Fitting a nanobody to a universal stress protein

The target is a universal stress protein from Thermoleophilia, or possibly one domain of it. The site combines one face of a helix with a neighbouring strand and nearby loops.

Target sequence: MPEQLDQVLVVANRTAATPALLEAVRERARRGGARFHLVVPASPGGLHRVVDPEDHGREAAVANLEAALPLLSAAAGSDVTGHVGDPNPVSAVHDAVHGGNYDEIIISTLRSRISGWVRADLLSKAGGLGLPLTHVEPDGVDACLVGDEPAPPMAMTG

Starting nanobody: EVQLVESGGGVVQPGRSLRLSCAASGFTISNYNMHWVRQAPGKGLEWIGYIKTDGSTIYNPSLKSLVTISRDDSTNTLYLQMNSLRAEDTAIYYCAKLDYTYDGGRYYYSFVYWGKGTLVTVSS

Here is the predicted structure of the unmutated complex.
Amino acid sequence: MPEQLDQVLVVANRTAATPALLEAVRERARRGGARFHLVVPASPGGLHRVVDPEDHGREAAVANLEAALPLLSAAAGSDVTGHVGDPNPVSAVHDAVHGGNYDEIIISTLRSRISGWVRADLLSKAGGLGLPLTHVEPDGVDACLVGDEPAPPMAMTG
Amino acid sequence: EVQLVESGGGVVQPGRSLRLSCAASGFTISNYNMHWVRQAPGKGLEWIGYIKTDGSTIYNPSLKSLVTISRDDSTNTLYLQMNSLRAEDTAIYYCAKLDYTYDGGRYYYSFVYWGKGTLVTVSS
């Protein structure tokens, strides 16, 4: 019978496949007993080929999740599951935690200076859930492995 | 049974182009978003991009000018075209498929199917 695994929630969008996050997942998996689940908040974006604005944010989040899961699974050495959550990252984390049984949280953000999630106080608010929380951000100006940013620079918005 | 088999790797000179193939069986490739990923020697995995079910593509921004992903639905085959190859493009190249369900307005992803990889070596 397999040993019980700690359930690790990973929260990320553009940073879901950065070397920093992949290493954090690899290291956590190496310490043993972990199963990972990725939630990608569905950030609203500008117009794309889809007419529903919520679908633009959802479509971009699906793209990021799909790009990240193969890399996260390889880093974890096991299948990583995931879903697209609420556009508000605090709500996405709360919904995931209340809808599942997680033992710890990894939150991956852009560097704090430019991270809208850090500016929205995500770390403090997620910390209020009472679970161990690890914050990961990329070193320097590393390119994110996940596709285009979903909103402000799109030609249709500006 | 889902199978993904990459081919087309080999030794190429810098500056040349190469097209890789990923033959899929056990599912219809056009019903899924299909991905390319690579791993250079001693490095972590790097996502290259994917082709969506509608045929549009999304690429890793650092590679976007160098690669093109396409597919041929009649042969159930995914392709990666690489141009102006450099020594740092030496890697094992993989294609990948995720399994998913759609429930309550959300996509739930489980399972990742990998090909076995094909080695590309860029050297003089």
């Amino acid at each position: 019978m397999p040993e019980q695994l700690d359930q690790v929630l990973v929260v990320a969008n553009r940073t879901a496949a950065t070397p920093a996050l992949l290493e954090a997942v690899r290291e956590r998996a190496r310490r043993g007993g972990a199963r990972f689940h990725l939630v990608v908040p569905a950030s609203p974006g500008g117009l794309h080929r889809v007419v529903d604005p919520e679908d633009h944010g959802r479509e971009a989040a699906v793209a990021n999740l799909e790009a990240a899961l193969p890399l996260l699974s390889a880093a974890a050495g096991s299948d990583v599951t995931g879903h697209v959550g609420d556009p508000n990252p605090v709500s996405a984390v709360h919904d995931a935690v209340h809808g599942g049984n997680y033992d710890e949280i990894i939150i991956s953000t852009l560097r704090s200076r430019i991270s809208g999630w850090v500016r929205a106080d995500l770390l403090s608010k997620a910390g209020g859930l009472g679970l161990p929380l690890t914050h990961v951000e990329p070193d320097g100006v590393d390119a994110c492995l996940v596709g285009d940013e979903p909103a402000p620079p799109m030609a249709m918005t500006g | 049974e889902v199978q993904l088999v990459e081919s087309g790797g080999g030794v190429v000179q810098p500056g040349r182009s190469l097209r890789l193939s990923c033959a899929a069986s056990g599912f219809t490739i056009s019903n899924y978003n299909m991905h390319w990923v690579r791993q250079a020697p001693g490095k972590g995995l790097e996502w290259i991009g994917y082709i969506k079910t509608d045929g549009s593509t999304i690429y890793n921004p650092s590679l976007k000018s160098l690669v093109t992903i396409s597919r041929d639905d009649s042969t159930n085959t995914l392709y990666l075209q690489m141009n102006s190859l450099r020594a740092e493009d030496t890697a094992i190249y993989y294609c990948a498929k995720l399994d998913y369900t759609y429930d309550g307005g959300r996509y739930y992803y489980s399972f990742v199917y990998w090909g076995k990889g094909t080695l590309v070596t860029v050297s003089s």

Numbering runs sequentially along each chain and follows no antibody scheme. Every structure and binding effect described here is computed, not measured.

On the target helix, acidic E66 lies among the nonpolar A63, L65, A67, L69, P70 and L71, while the strand offers G82 and H83. The starting nanobody reaches E66 with all three CDR loops, meets the strand with CDR3, and lays framework residues over P70 and L71. Each mutant is made from, and compared with, the best design so far, called the template.

Binder L98, in CDR3, rests against target L69 and P70. What happens with the swap L98Y?

Result: Predicted affinity is far lower, and the template stands. The model finds no reliable binding arrangement, perhaps because tyrosine is too bulky for the space leucine fills.

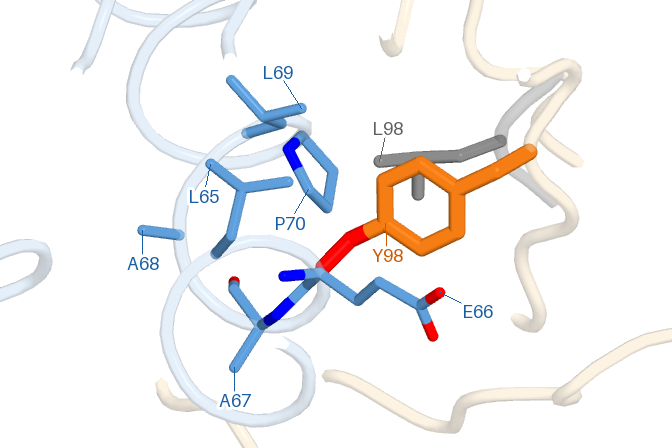
L98Y, with the old side chain gray, the new one orange, and target residues L65 through P70 blue. Here and below, any dashes link polar atoms that lie close in one sampled model; the description keeps to bonds found in a majority of the models.

Binder Y100, also in CDR3, has no consistent contact with the target. Does Y100R make a difference?

Result: The swap is expected to enhance affinity, and this mutant becomes the template. R100 has no consistent contact either, but other binder residues adjust. P61 now meets target L145, L98 meets target E66, and R106 meets target H83. Binder V37 leaves target L71, and binder Y109 loses its hydrogen bond to E66 and its contact with L69. The benefit may be indirect, through loop shape or charge.

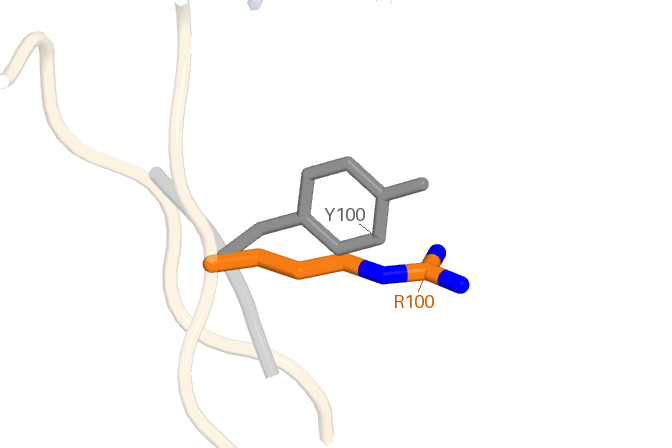
Y100R, with no target residue near enough to draw.

In CDR2, binder I58 touches target A63. How does the longer, more flexible side chain of I58M fare?

Result: By the model, this mutant is less likely to bind, so isoleucine stays. Methionine keeps A63 and adds target V146, so the contacts do not explain the decline.

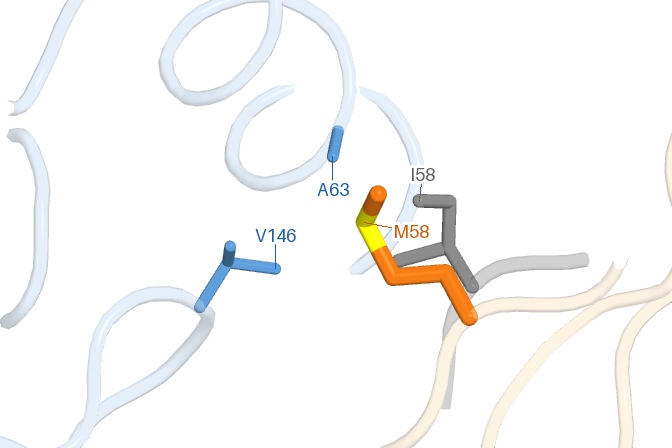
I58M beside target A63 and V146.

Binder H35, in CDR1, sits against target E66. What does H35Y do there?

Result: Predicted affinity falls sharply, and the swap is dropped. No dependable complex emerges, which suggests that the larger ring crowds the space around E66.

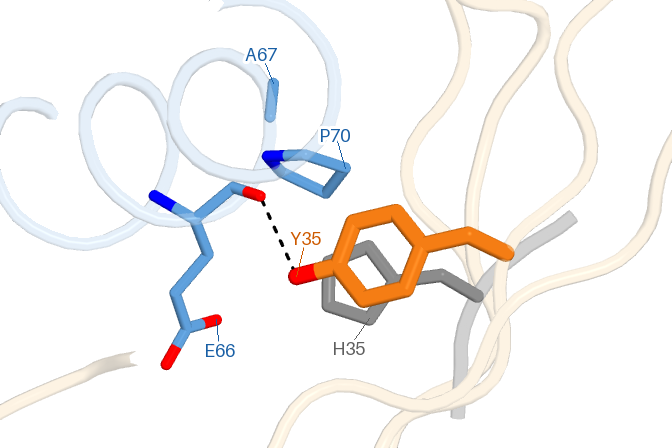
H35Y with target E66, A67 and P70.

Binder S110, in CDR3, only grazes target L69, V80 and T81. What follows when S110A removes its hydroxyl?

Result: The change is expected to reduce affinity, and serine is kept. Alanine just brushes target D79, while binder V37 and Y109 regain target L71 and L69, respectively. These contacts do not account for the loss; the hydroxyl may help shape the loop.

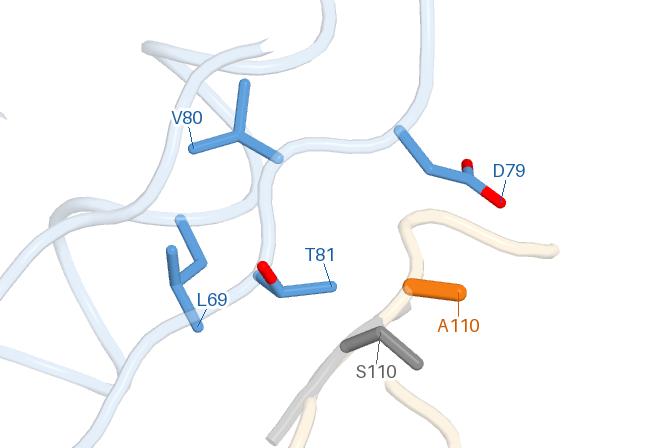
S110A near target L69, D79, V80 and T81.

Binder Y109, in CDR3, lies against target L65 and E66, and its backbone hydrogen-bonds to that of target G82. What comes of Y109D?

Result: Predicted affinity is much lower, so tyrosine remains. The nanobody shifts, and D109 has no lasting hold on the target. Aspartate offers little nonpolar surface and is probably repelled by E66.

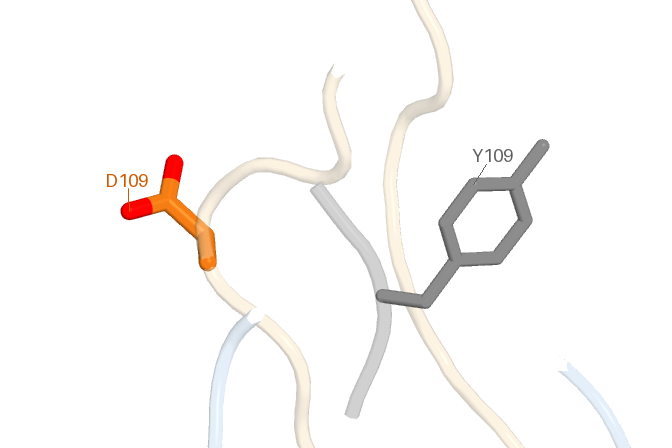
Y109D, with the old binder laid onto the new pose and no target residue near enough to draw.

Further along CDR3, binder F111 leans on target L69 and P70. How does the smaller, polar side chain of F111T compare?

Result: Predicted affinity is higher, and F111T joins Y100R in the template. T111 touches and hydrogen-bonds to target D79. Binder R100 gains a salt bridge to target E66, and binder Y109 recovers its hydrogen bond to E66 and its contact with L69. Threonine seems to suit the acidic D79 while letting the loop settle against the helix.

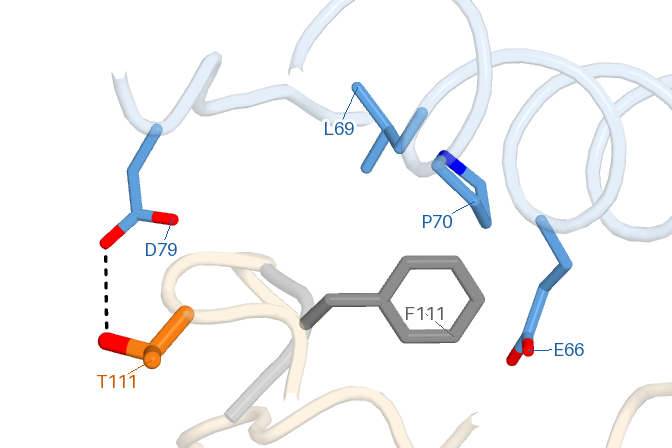
F111T with target E66, L69, P70 and D79.

Binder Y109 now touches target L65, E66, L69 and G82, with hydrogen bonds to E66 and the G82 backbone. What if Y109R puts a positive charge here?

Result: The model makes this mutant less likely to bind, and it is set aside. R109 touches only target T81. Binder I58, Y107 and Y108 pick up target V146, H83 and L65, respectively, but Y108 leaves H83 and binder V112 loses its backbone hydrogen bond to target D79. Arginine does not pair with E66 and apparently cannot replace the ring's packing.

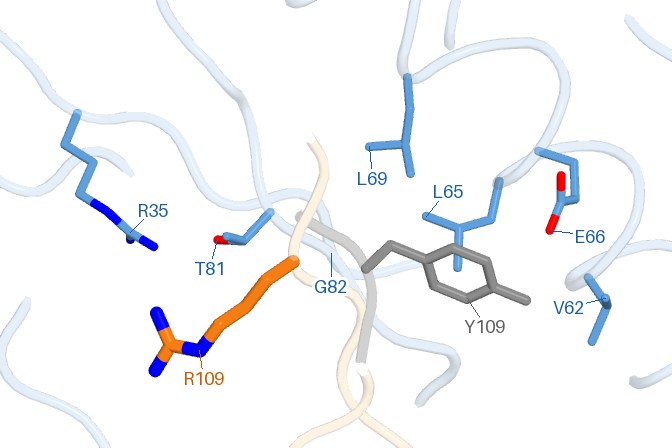
Y109R among target residues including L65, E66, L69, T81 and G82.

In this template, binder H35 both touches target E66 and hydrogen-bonds to it. Tryptophan also carries a ring NH, so how does H35W do?

Result: It is expected to reduce affinity greatly, and histidine stays. As with tyrosine, the model cannot place the nanobody with confidence. Both outcomes point to a limit on size here.

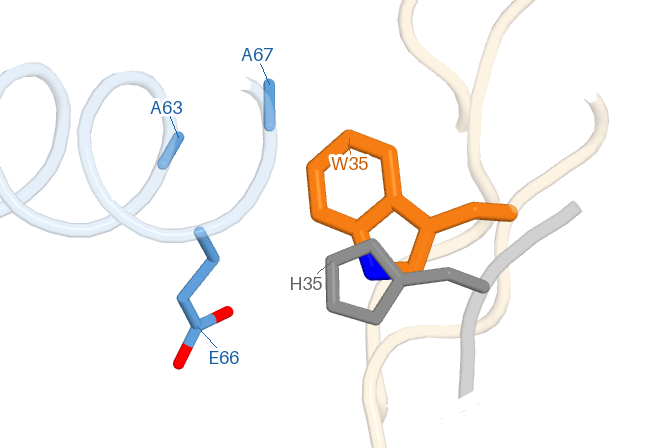
H35W with target A63, E66 and A67.

Binder Y50, in CDR2, covers target A63 and E66. What is the effect of Y50R next to that glutamate?

Result: Predicted affinity is lower, leaving the template unchanged. R50 scarcely reaches E66, which also loses its packing with binder N33 and its hydrogen bond with binder H35. The backbone bond from binder V112 to target D79 goes too. Tyrosine may help hold the residues around E66 in place.

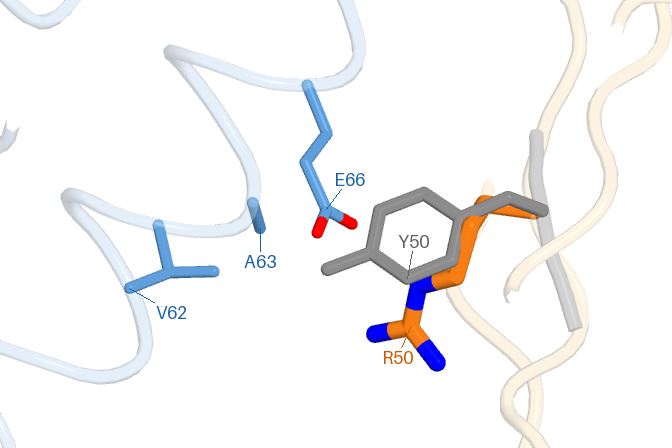
Y50R beside target V62, A63 and E66.

With T111 present, binder Y109 spans target L65, E66, L69 and G82. How does Y109D behave in this setting?

Result: The mutant is far less likely to bind, by the model, and is discarded. This time no convincing arrangement appears. A large penalty in both templates suggests that aspartate itself is a poor match for this position.

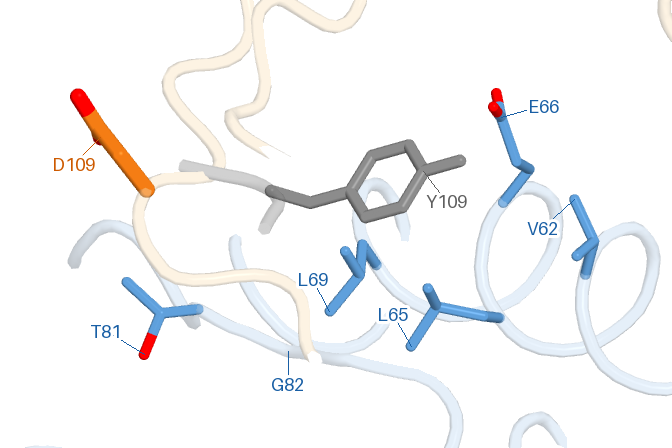
Y109D laid onto the earlier design's pose, with target residues including L65, E66, L69 and G82.

Y109L offers an uncharged, nonpolar alternative to the binder tyrosine that links the target's helix to G82. Where does that lead?

Result: Predicted affinity drops, and Y109 is retained. The nanobody repositions, with L109 against target L69 and P70 and no bond to E66 or G82. Binder Y107 gains target L65, but binder N33 and L98 lose their packing on E66, and L98 also leaves L69. Nonpolar character alone seems insufficient without tyrosine's shape and hydroxyl.

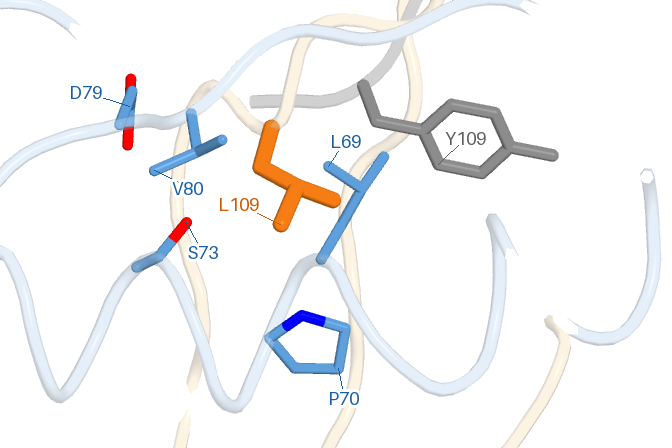
Y109L, with the old binder laid onto the new pose, near target L69, P70, S73, D79 and V80.

Back at binder Y50, over target A63 and E66, what happens when Y50W enlarges the aromatic side chain?

Result: A large reduction in affinity is predicted, so tyrosine stays. W50 touches the same residues, and the only contact lost is the backbone bond from binder V112 to target D79. That hardly explains so large an effect, though arginine and tryptophan together suggest a position with a close fit to tyrosine.

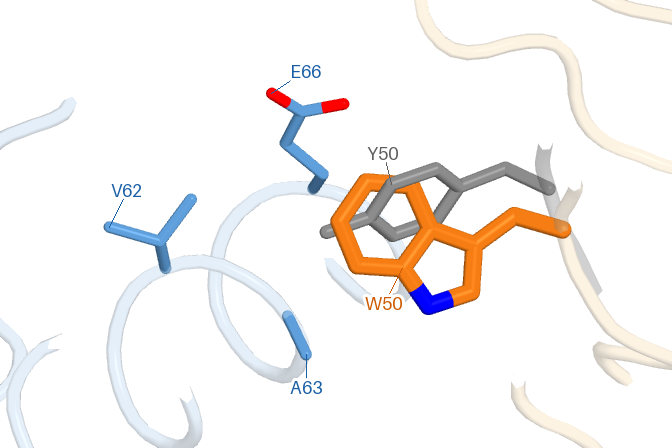
Y50W with target V62, A63 and E66.

Binder Y107, in CDR3, skims target G82 and H83. What does the same enlargement, Y107W, do here?

Result: By the model, the mutant is more likely to bind, and it becomes the template. W107 still only skims those residues, now along with target V84. The broader ring may cover the strand a little better, but such faint contacts leave the cause uncertain.

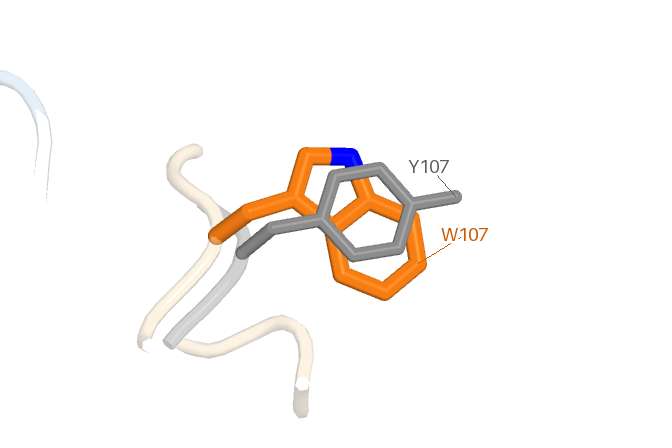
Y107W, with no target residue close enough to be shown.

Binder T111 at this stage rests against target D79. With W107 in place, what comes of restoring phenylalanine through T111F?

Result: Predicted affinity is far lower, and threonine is kept. F111 still touches D79, but the nanobody shifts, separating binder L45 from target A74 and costing binder Y109 its packing on target G82. In line with the earlier swap here, the bulky ring probably disturbs how CDR3 sits.

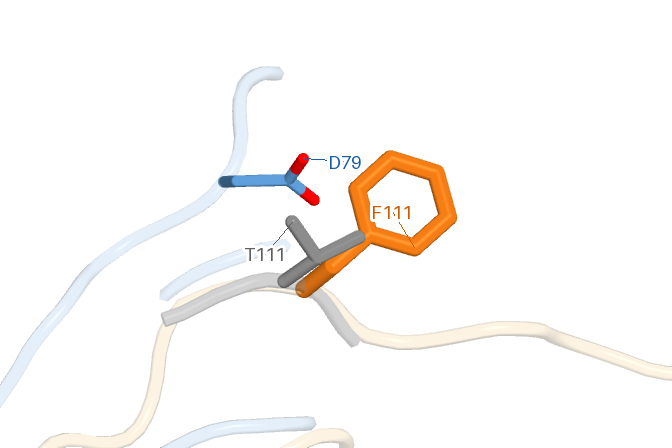
T111F beside target D79.

The best design overall carries Y100R/F111T/Y107W, and its predicted affinity is far higher than that of the start, with a confidently modelled interface.

Final nanobody: EVQLVESGGGVVQPGRSLRLSCAASGFTISNYNMHWVRQAPGKGLEWIGYIKTDGSTIYNPSLKSLVTISRDDSTNTLYLQMNSLRAEDTAIYYCAKLDRTYDGGRWYYSTVYWGKGTLVTVSS

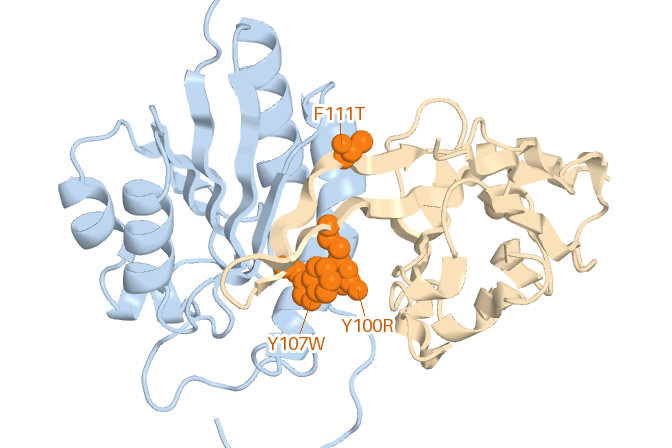
The final complex, with the target pale blue, the binder pale orange, and the side chains of Y100R/F111T/Y107W as orange spheres.

What, then, does this target want from a binder? The predictions favor surrounding target E66 with hydrogen-bonding partners, binder N33, H35 and Y109, with Y50 and L98 packed alongside. Tyrosine at binder 109 links the helix to the strand and outperforms the acidic, basic and aliphatic replacements tried. The target's nonpolar patch around P70 and L71 is covered by the hydrophobic binder residues V37, L45, W47, L98, V112 and W114.

Elsewhere in CDR3, the predictions favor a small polar threonine at 111 beside target D79, along with the backbone bond from V112 to that aspartate. They also prefer arginine at 100, tryptophan at 107 and serine at 110, although none is a firm contact in the final complex. They argue against larger rings at binder 35, 50 and 98, phenylalanine at 111, methionine at 58 and aspartate at 109. Even beside acidic E66, they favor keeping the tyrosines at 50 and 109 over trading either for arginine.